The binder covers a largely helical surface on a HAD-IB family hydrolase from a Gammaproteobacteria bacterium. Aromatic side chains cluster in one part of this surface, leucine, isoleucine, methionine and proline form a nonpolar patch, and polar and charged residues make up much of the rest.

Target sequence: MTVNKKLAIFDLDHTILKCNSDHSWLDYLINKGFIKREEYFEQNAEFQKKFREGNVNYKDYYEFTIQYLKDNSDHYISDIRSDFMKEIIEPSINIYALRLIHKHYEKDEELLLASGTTSIIAGPIAKRLEFKNVVCTTCEKENNIYTGRIEDPPSLGEGKLKNVQAWMKNNGFSDFNGTTFYSDSILDMPLLQKVEKPVAVNPDNDLFRVSKDLGWEIIDLPI

The binder is a 123-residue nanobody whose three variable loops are called CDR1, CDR2 and CDR3.

Starting sequence: QVQLQESGGGLVQPGGSLRLSCAASGDFSGIFMVGWYRQAPGHQRELVAVKFSEDSESYTESVKGRFTISRDNARKMVYLQMNSLKPEDTAVYYCNAINLFGVFWGSEDYNYWGQGTQVTVSS

Predicted complex (target, then binder):
Amino acid sequence: MTVNKKLAIFDLDHTILKCNSDHSWLDYLINKGFIKREEYFEQNAEFQKKFREGNVNYKDYYEFTIQYLKDNSDHYISDIRSDFMKEIIEPSINIYALRLIHKHYEKDEELLLASGTTSIIAGPIAKRLEFKNVVCTTCEKENNIYTGRIEDPPSLGEGKLKNVQAWMKNNGFSDFNGTTFYSDSILDMPLLQKVEKPVAVNPDNDLFRVSKDLGWEIIDLPI
Amino acid sequence: QVQLQESGGGLVQPGGSLRLSCAASGDFSGIFMVGWYRQAPGHQRELVAVKFSEDSESYTESVKGRFTISRDNARKMVYLQMNSLKPEDTAVYYCNAINLFGVFWGSEDYNYWGQGTQVTVSS
């Protein structure tokens, strides 16, 4: 059945949050001693070298960032995640972005959070922000145990567009008519180009340039 | 590192066609967005077209319906087919490519430009 609501889609990092949530989460785990700093930094440097050489895909990187979860249940991280939400996420929420989300809610529009953030923290963050609908990078589970893999594709770039389109099809949105998408990053160009109302929020330099030239709305939220 | 070299510019009469080519050398596997920009004398560089997948391209209003961007990842080529050319299309045309890794990590070394190719549409 086709839904007759407008759809407001929001990126998370640097759009609603003043930080990158997955980077902040990994930093938090390292600083609390949950992940060994030396092992992480050595492997992360190797991925950065391979990325500069064009030799690695994002699935391999995401799986590296969640390798500490392999063969563990969600309970393994529940306490430290709760602390992370209170200490890091809560202070990083941009209250002006909350007002923007509320404006769409008051118009009875459907809300979708669309983020590259891993499902480990995307769910709790979406719940805090009162988003009922989330597209994120899903960490694979078998029998409630993390496998150390992600579901393909990661919700980044064209993968985000693909995952949003799949969600839309399953939720009665047959096309991008009546859609708005808020994002800060040129990485989101594939989805920004498809929605009816693309909006650049505190955009990076490349998104600002493209938005200006294409006549897309640009807004600056105080931070 | 990616290096871009444009070709296919030249002199053409109004209503004519040109096909610009952009050859990439080096590691192209990290490139997620390609584009064409142009700069006429006395004007700022402006976007003409961008592309990252078969169904994901955008054009500035003045060229819609006349220009087509395409890309061939196997040959490391980006093309701009320009039809129904007008004197207002006279400019230096630049190929552009953006590395996905650099954007993801917030690096400043993610944006690559060619040296440009002149397109002149005579009156």

Residues are numbered sequentially along each chain, without an antibody numbering scheme. All structures and binding changes here are computed predictions, not measurements.

## Trial 1

How does predicted binding shift, if at all, with S29V/S58K/L100I/F104M?

It shifts downward, so the starting design remains the running best. In CDR3, Phe104 rests against the target's Tyr58, Tyr61 and Leu156, whereas methionine keeps only Leu156. Hydrogen bonds also disappear from binder positions 29, 58 and 100, to the target's Gly54, Gln193 and Tyr58 respectively. Either kind of loss could matter, and no single substitution can be blamed.

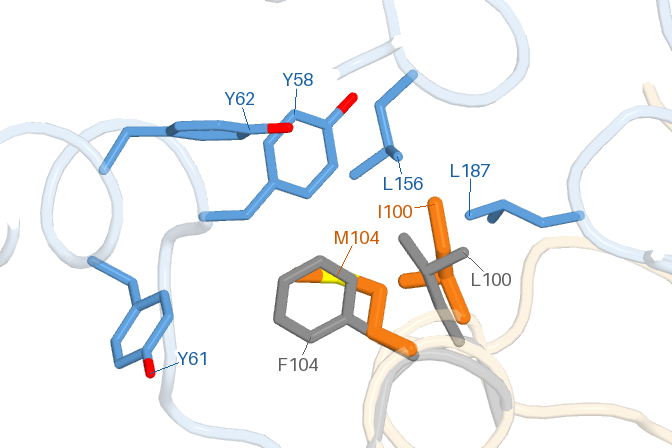
F104M and L100I beside target Tyr58, Tyr61, Leu156 and Leu187, with old side chains gray, new ones orange and target residues blue. Dashes in these pictures mark polar contacts in a single prediction; the discussion ignores those that don't recur across predictions.

## Trial 2

Does F52M/S53T/Y59D/F104S leave predicted binding unchanged?

No, predicted binding falls sharply, and the set is discarded. In the running best, CDR2's Phe52 lies against target Met189, Pro190 and Gln193, its Ser53 hydrogen-bonds to target Glu158, and its Tyr59 grazes target Leu214. The variant cannot be placed reliably, so its contacts are unknown. Removing the binder's Phe104 ring from the target's tyrosines is one possible cause among several.

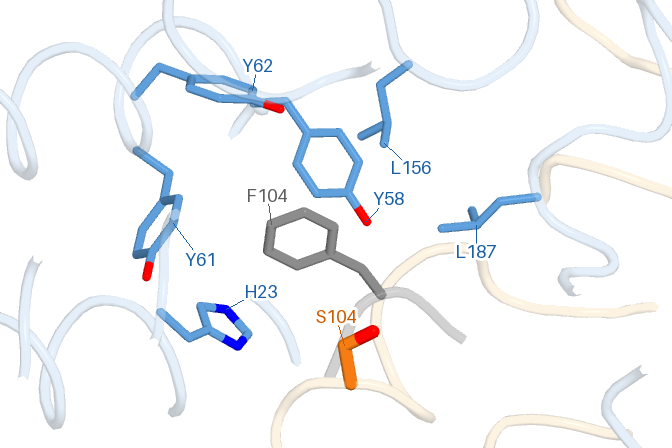
F104S, overlaid on the earlier design's pose, near target Tyr58, Tyr61, Tyr62 and Leu156.

## Trial 3

What impact does L100N have on predicted binding strength?

It is essentially unaffected, and the substitution is not kept. In CDR3, asparagine preserves leucine's packing and backbone hydrogen bond with target Tyr58 and adds another bond to it. Contact with target Leu187 goes, as do CDR1's contacts with target Gly54. The gains and losses may cancel.

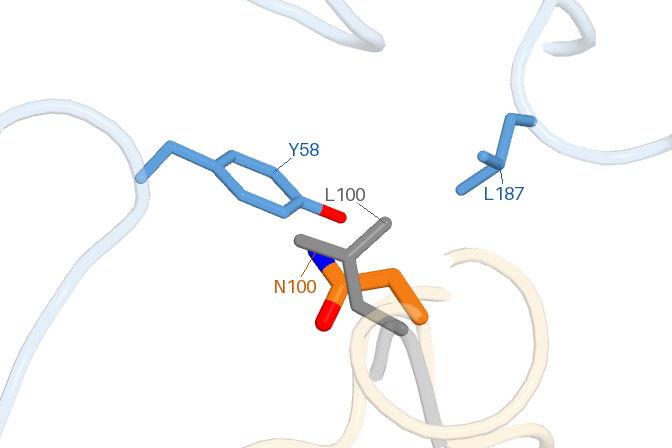
L100N next to target Tyr58 and Leu187.

## Trial 4

Which way, if any, is binding expected to shift with S29R/F32L/Y59D/F101K?

It is expected to shift downward, leaving the running best as it was. CDR3's Phe101 lies against target Gln48, Phe51 and Arg52. Of these, lysine retains only Phe51, though the backbone bond to target Tyr58 survives. CDR1 loses its hydrogen bond to target Gly54 and its packing against target Leu187, while binder position 59 stays marginal. Thinner packing plausibly contributes, but the substitutions cannot be separated.

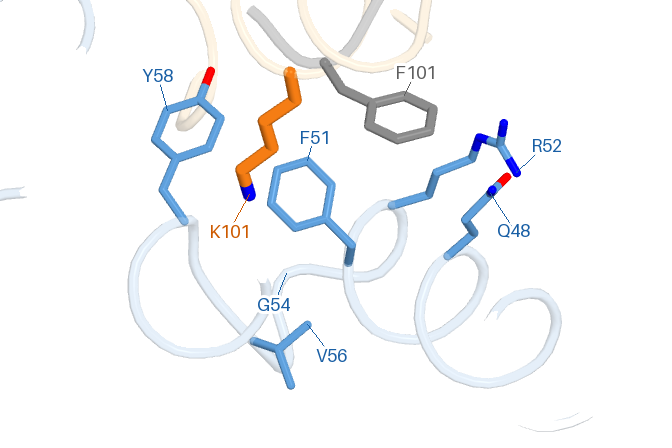
F101K among target Gln48, Phe51, Arg52 and Tyr58.

## Trial 5

Does D55S leave modelled binding unchanged?

Yes, it is about the same, and the binder keeps Asp55. With serine, this CDR2 position loses its backbone hydrogen bond to target Lys194. Elsewhere, CDR3 gains packing against target Phe51, Tyr61 and Leu156 and loses some against Asp206. The bond appears dispensable, or its loss is offset.

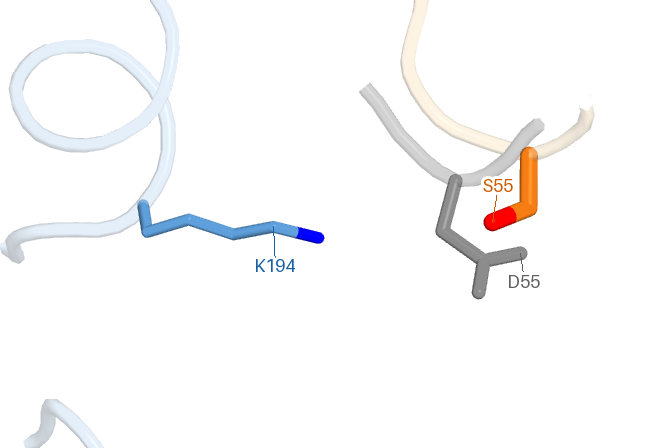
D55S near target Lys194.

## Trial 6

What is the impact of F104G on computed binding strength?

It decreases greatly, and the starting design is still the running best. Glycine removes the CDR3 ring that meets target Tyr58, Tyr61 and Leu156, and no dependable bound arrangement emerges. Because the substitution stands alone, it shows that position 104 matters. Glycine probably leaves nonpolar surface uncovered, and it may also loosen the loop.

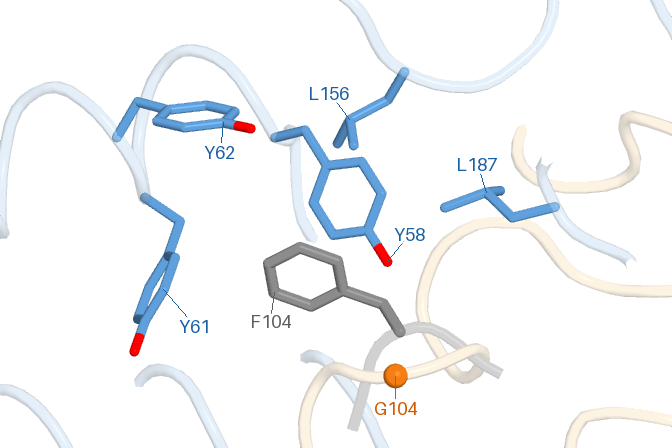
F104G with target Tyr58, Tyr61, Tyr62 and Leu156.

## Trial 7

Can you tell how predicted binding shifts, if at all, with S29L?

It shifts upward, making this variant the running best. In CDR1, serine's hydrogen bond to the backbone of target Gly54 gives way to leucine packing against that residue. Glycine leaves its backbone accessible, which may suit a sizeable nonpolar neighbour.

Other changes could contribute too. The backbone of binder Val50 gains a hydrogen bond to target Gln193, and binder Phe52 trades target Met189 and Gln193 for Glu158. Binder Phe32 meanwhile leaves target Leu187.

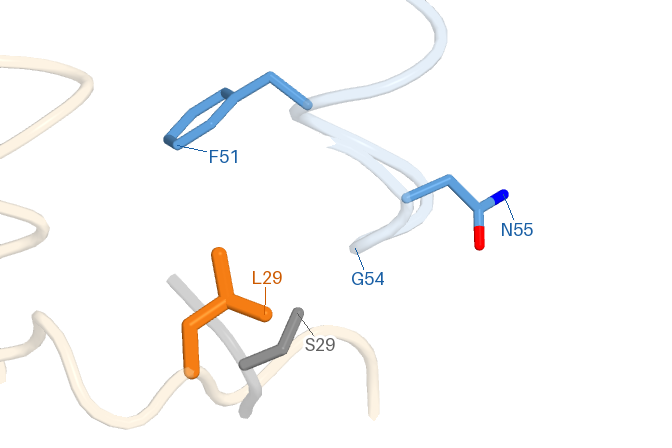
S29L beside target Phe51, Gly54 and Asn55.

## Trial 8

Is binding expected to stay unchanged with L29F?

Yes, the prediction hardly moves, so the binder retains Leu29. Phenylalanine rests against target Gly54 just as leucine does, and the larger ring seems to find nothing more to hold.

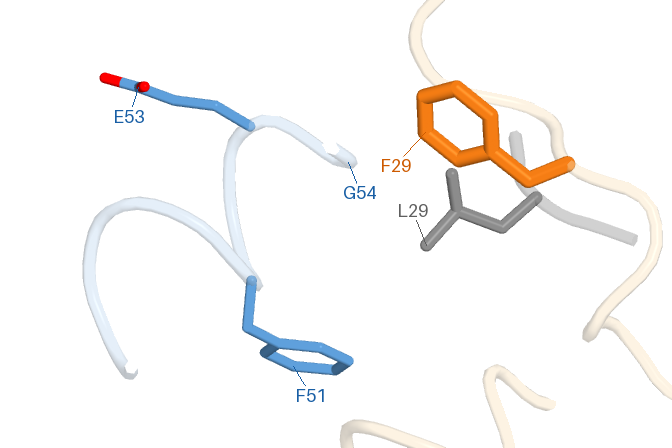
L29F near target Phe51, Glu53 and Gly54.

## Trial 9

How does L100Y affect predicted binding strength?

It decreases, and Leu100 stays in the binder. Leucine contacts target Ile186 and Leu187 and bonds through its backbone to target Tyr58, while tyrosine keeps only Leu187. Binder Phe104 also loses target Tyr58, and binder Val50 loses its bond to target Gln193, although binder Ser53 gains one to target Glu158. Since the smaller asparagine is tolerated in trial 3, bulk is a likelier problem than polarity.

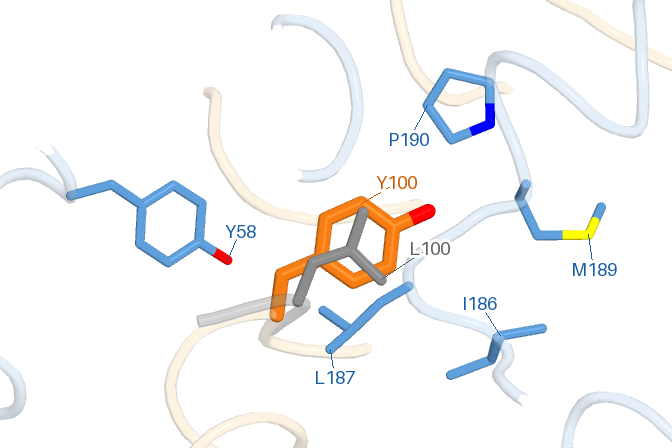
L100Y among target Tyr58, Ile186 and Leu187.

## Trial 10

What shift in modelled binding, if any, comes with F52S?

It shifts strongly upward, and F52S joins S29L in the running best. Phenylalanine at this CDR2 position leans on target Glu158 and Pro190. Serine instead fits against target Met189 and Pro190 and hydrogen-bonds to Gln193. Binder Ser53 now nestles against target Glu158 and Pro190, and binder Phe32 regains target Leu187. A small polar side chain apparently lets the loop settle where the ring held it away.

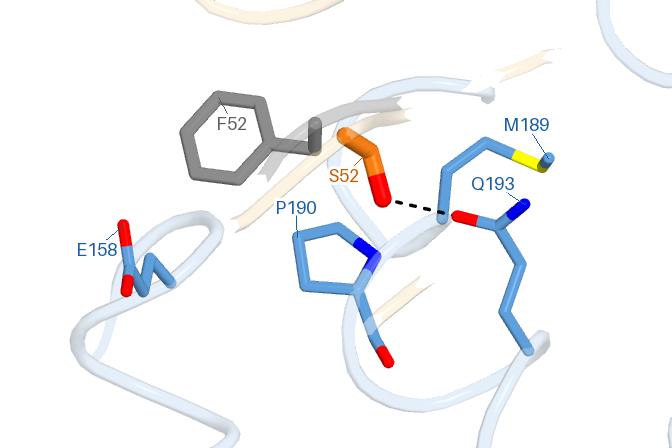
F52S with target Glu158, Met189, Pro190 and Gln193.

## Trial 11

Does E57T/V103P/F104P/D109S leave computed binding unchanged?

No, computed binding goes up, and the whole set enters the running best. In CDR3, Pro103 meets target Phe51 and Tyr61, whereas valine met Ile186 and Leu187. Pro104 keeps phenylalanine's contacts with target Tyr61 and Leu156, drops Leu187, and adds Tyr58 and Tyr62. Binder Ser109 hydrogen-bonds to target Asp206, where the like-charged aspartate made no lasting contact. Binder position 57 only brushes target Gln193, before and after.

Prolines can stiffen a loop and stack against aromatic rings, which may explain why proline and glycine fare so differently at position 104. Still, the credit belongs to the set.

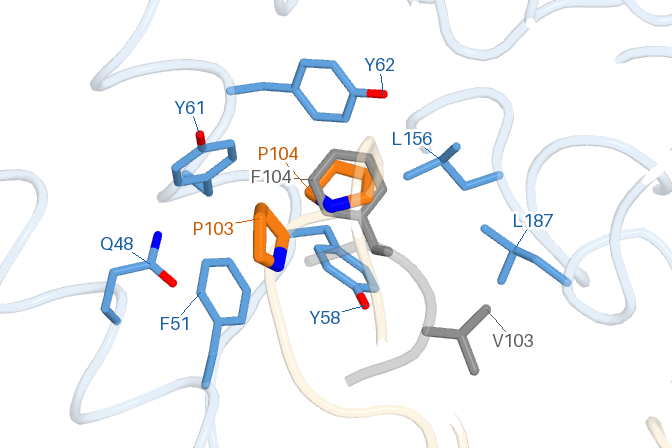
F104P and V103P beside target Phe51, Tyr58, Tyr61, Tyr62 and Leu156.

## Trial 12

What does S52P/S53A/S56N/Y59W do to predicted binding strength?

It decreases steeply, and these CDR2 substitutions are dropped. Binder Pro52 still touches target Met189, Pro190 and Gln193 but lacks serine's hydrogen bond to Gln193. Position 53 loses target Glu158, position 56 loses its packing and its bond to the backbone of target Pro190, and position 59 loses its faint touch on target Leu214. Binder Val50's bond to target Gln193 also goes. Dismantling this polar network is the likely cause, though each substitution's share is unknown.

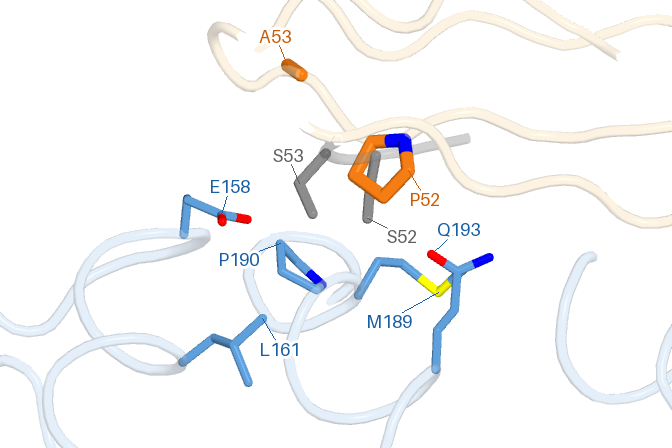
S52P and S53A near target Glu158, Met189, Pro190 and Gln193.

## Trial 13

How is binding predicted to shift, if at all, with G102R?

It is predicted to shift downward, so the binder keeps Gly102. This CDR3 glycine bonds through its backbone to target Tyr58, while arginine merely skims target Phe51 and Tyr58. The neighbouring Pro103 and Pro104 lose target Tyr61 and Tyr58 respectively. Glycine may permit a tight turn or close approach that arginine disrupts.

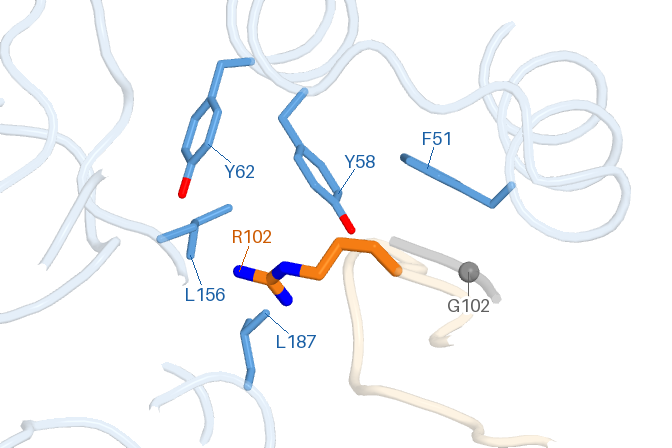
G102R among target Phe51, Tyr58 and Tyr62.

## Trial 14

Does G30S leave predicted binding where it is?

Yes, it is roughly unchanged, and the substitution is not carried forward. CDR1's Gly30 has no consistent partner, and serine only just reaches target Gly54, probably too lightly to matter.

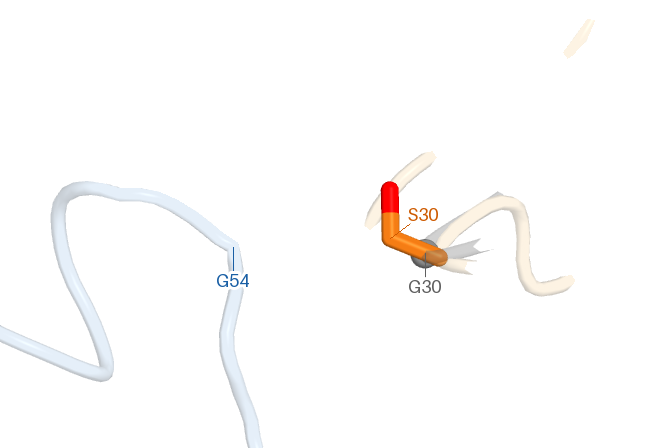
G30S near target Gly54.

## Trial 15

What impact does N99R have on modelled binding strength?

It is largely unaffected, and the running best stands. CDR3's Asn99 makes no stable contact, whereas arginine lies against target Gly54 and hydrogen-bonds to its backbone. The loop also gains contacts with target Phe51 and Glu53, but its prolines lose some with target Tyr61 and Tyr62. New bonds may bring no net benefit when existing packing suffers.

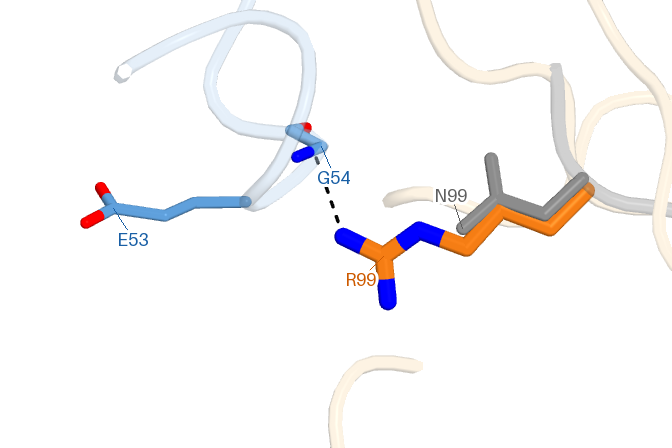
N99R beside target Glu53 and Gly54.

## What this target wants

The overall best is the trial 11 design, S29L/F52S/E57T/V103P/F104P/D109S. It is predicted to bind far better than the start, with a confidently modelled interface.

Final sequence: QVQLQESGGGLVQPGGSLRLSCAASGDFLGIFMVGWYRQAPGHQRELVAVKSSEDSTSYTESVKGRFTISRDNARKMVYLQMNSLKPEDTAVYYCNAINLFGPPWGSESYNYWGQGTQVTVSS

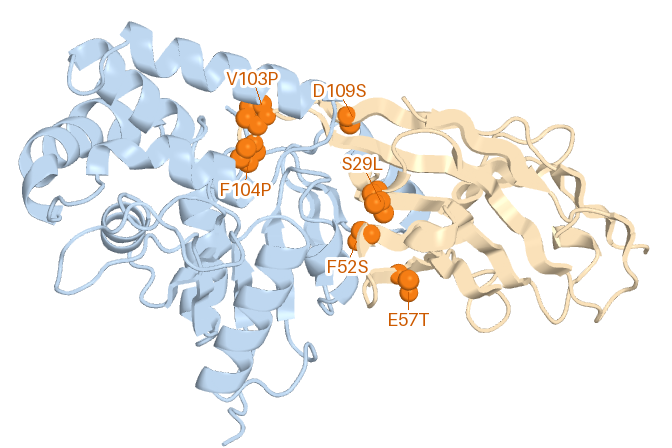
The final complex, with the target pale blue, the binder pale orange and side chains that differ from the start as orange spheres.

In CDR2, the predictions favor small side chains that can hydrogen-bond. Serines at 52, 53, 56 and 58, together with the Val50 backbone, engage the target around Glu158, Pro190 and Gln193.

In CDR3, they favor glycine at 102 and nonpolar rings at 103 and 104, facing target Phe51, Tyr58, Tyr61 and Tyr62, with the binder's Phe101 and Trp105 on either side. The prolines are supported only as part of a set that includes Ser109, which joins binder Asn111 in bonding to target Asp206.

The binder's nonpolar Phe32, Met33 and Leu100 cover the patch around target Ile186 and Leu187, while framework Tyr37 and Leu47 reach target Arg209, Asp213 and Leu214. Leucine is favored over serine at binder position 29, and phenylalanine does about as well, although this position is not among the final design's main contacts.

The predictions argue against glycine at binder position 104, arginine at 102, a bulky ring at 52 or 100, and wholesale replacement of the CDR2 serines.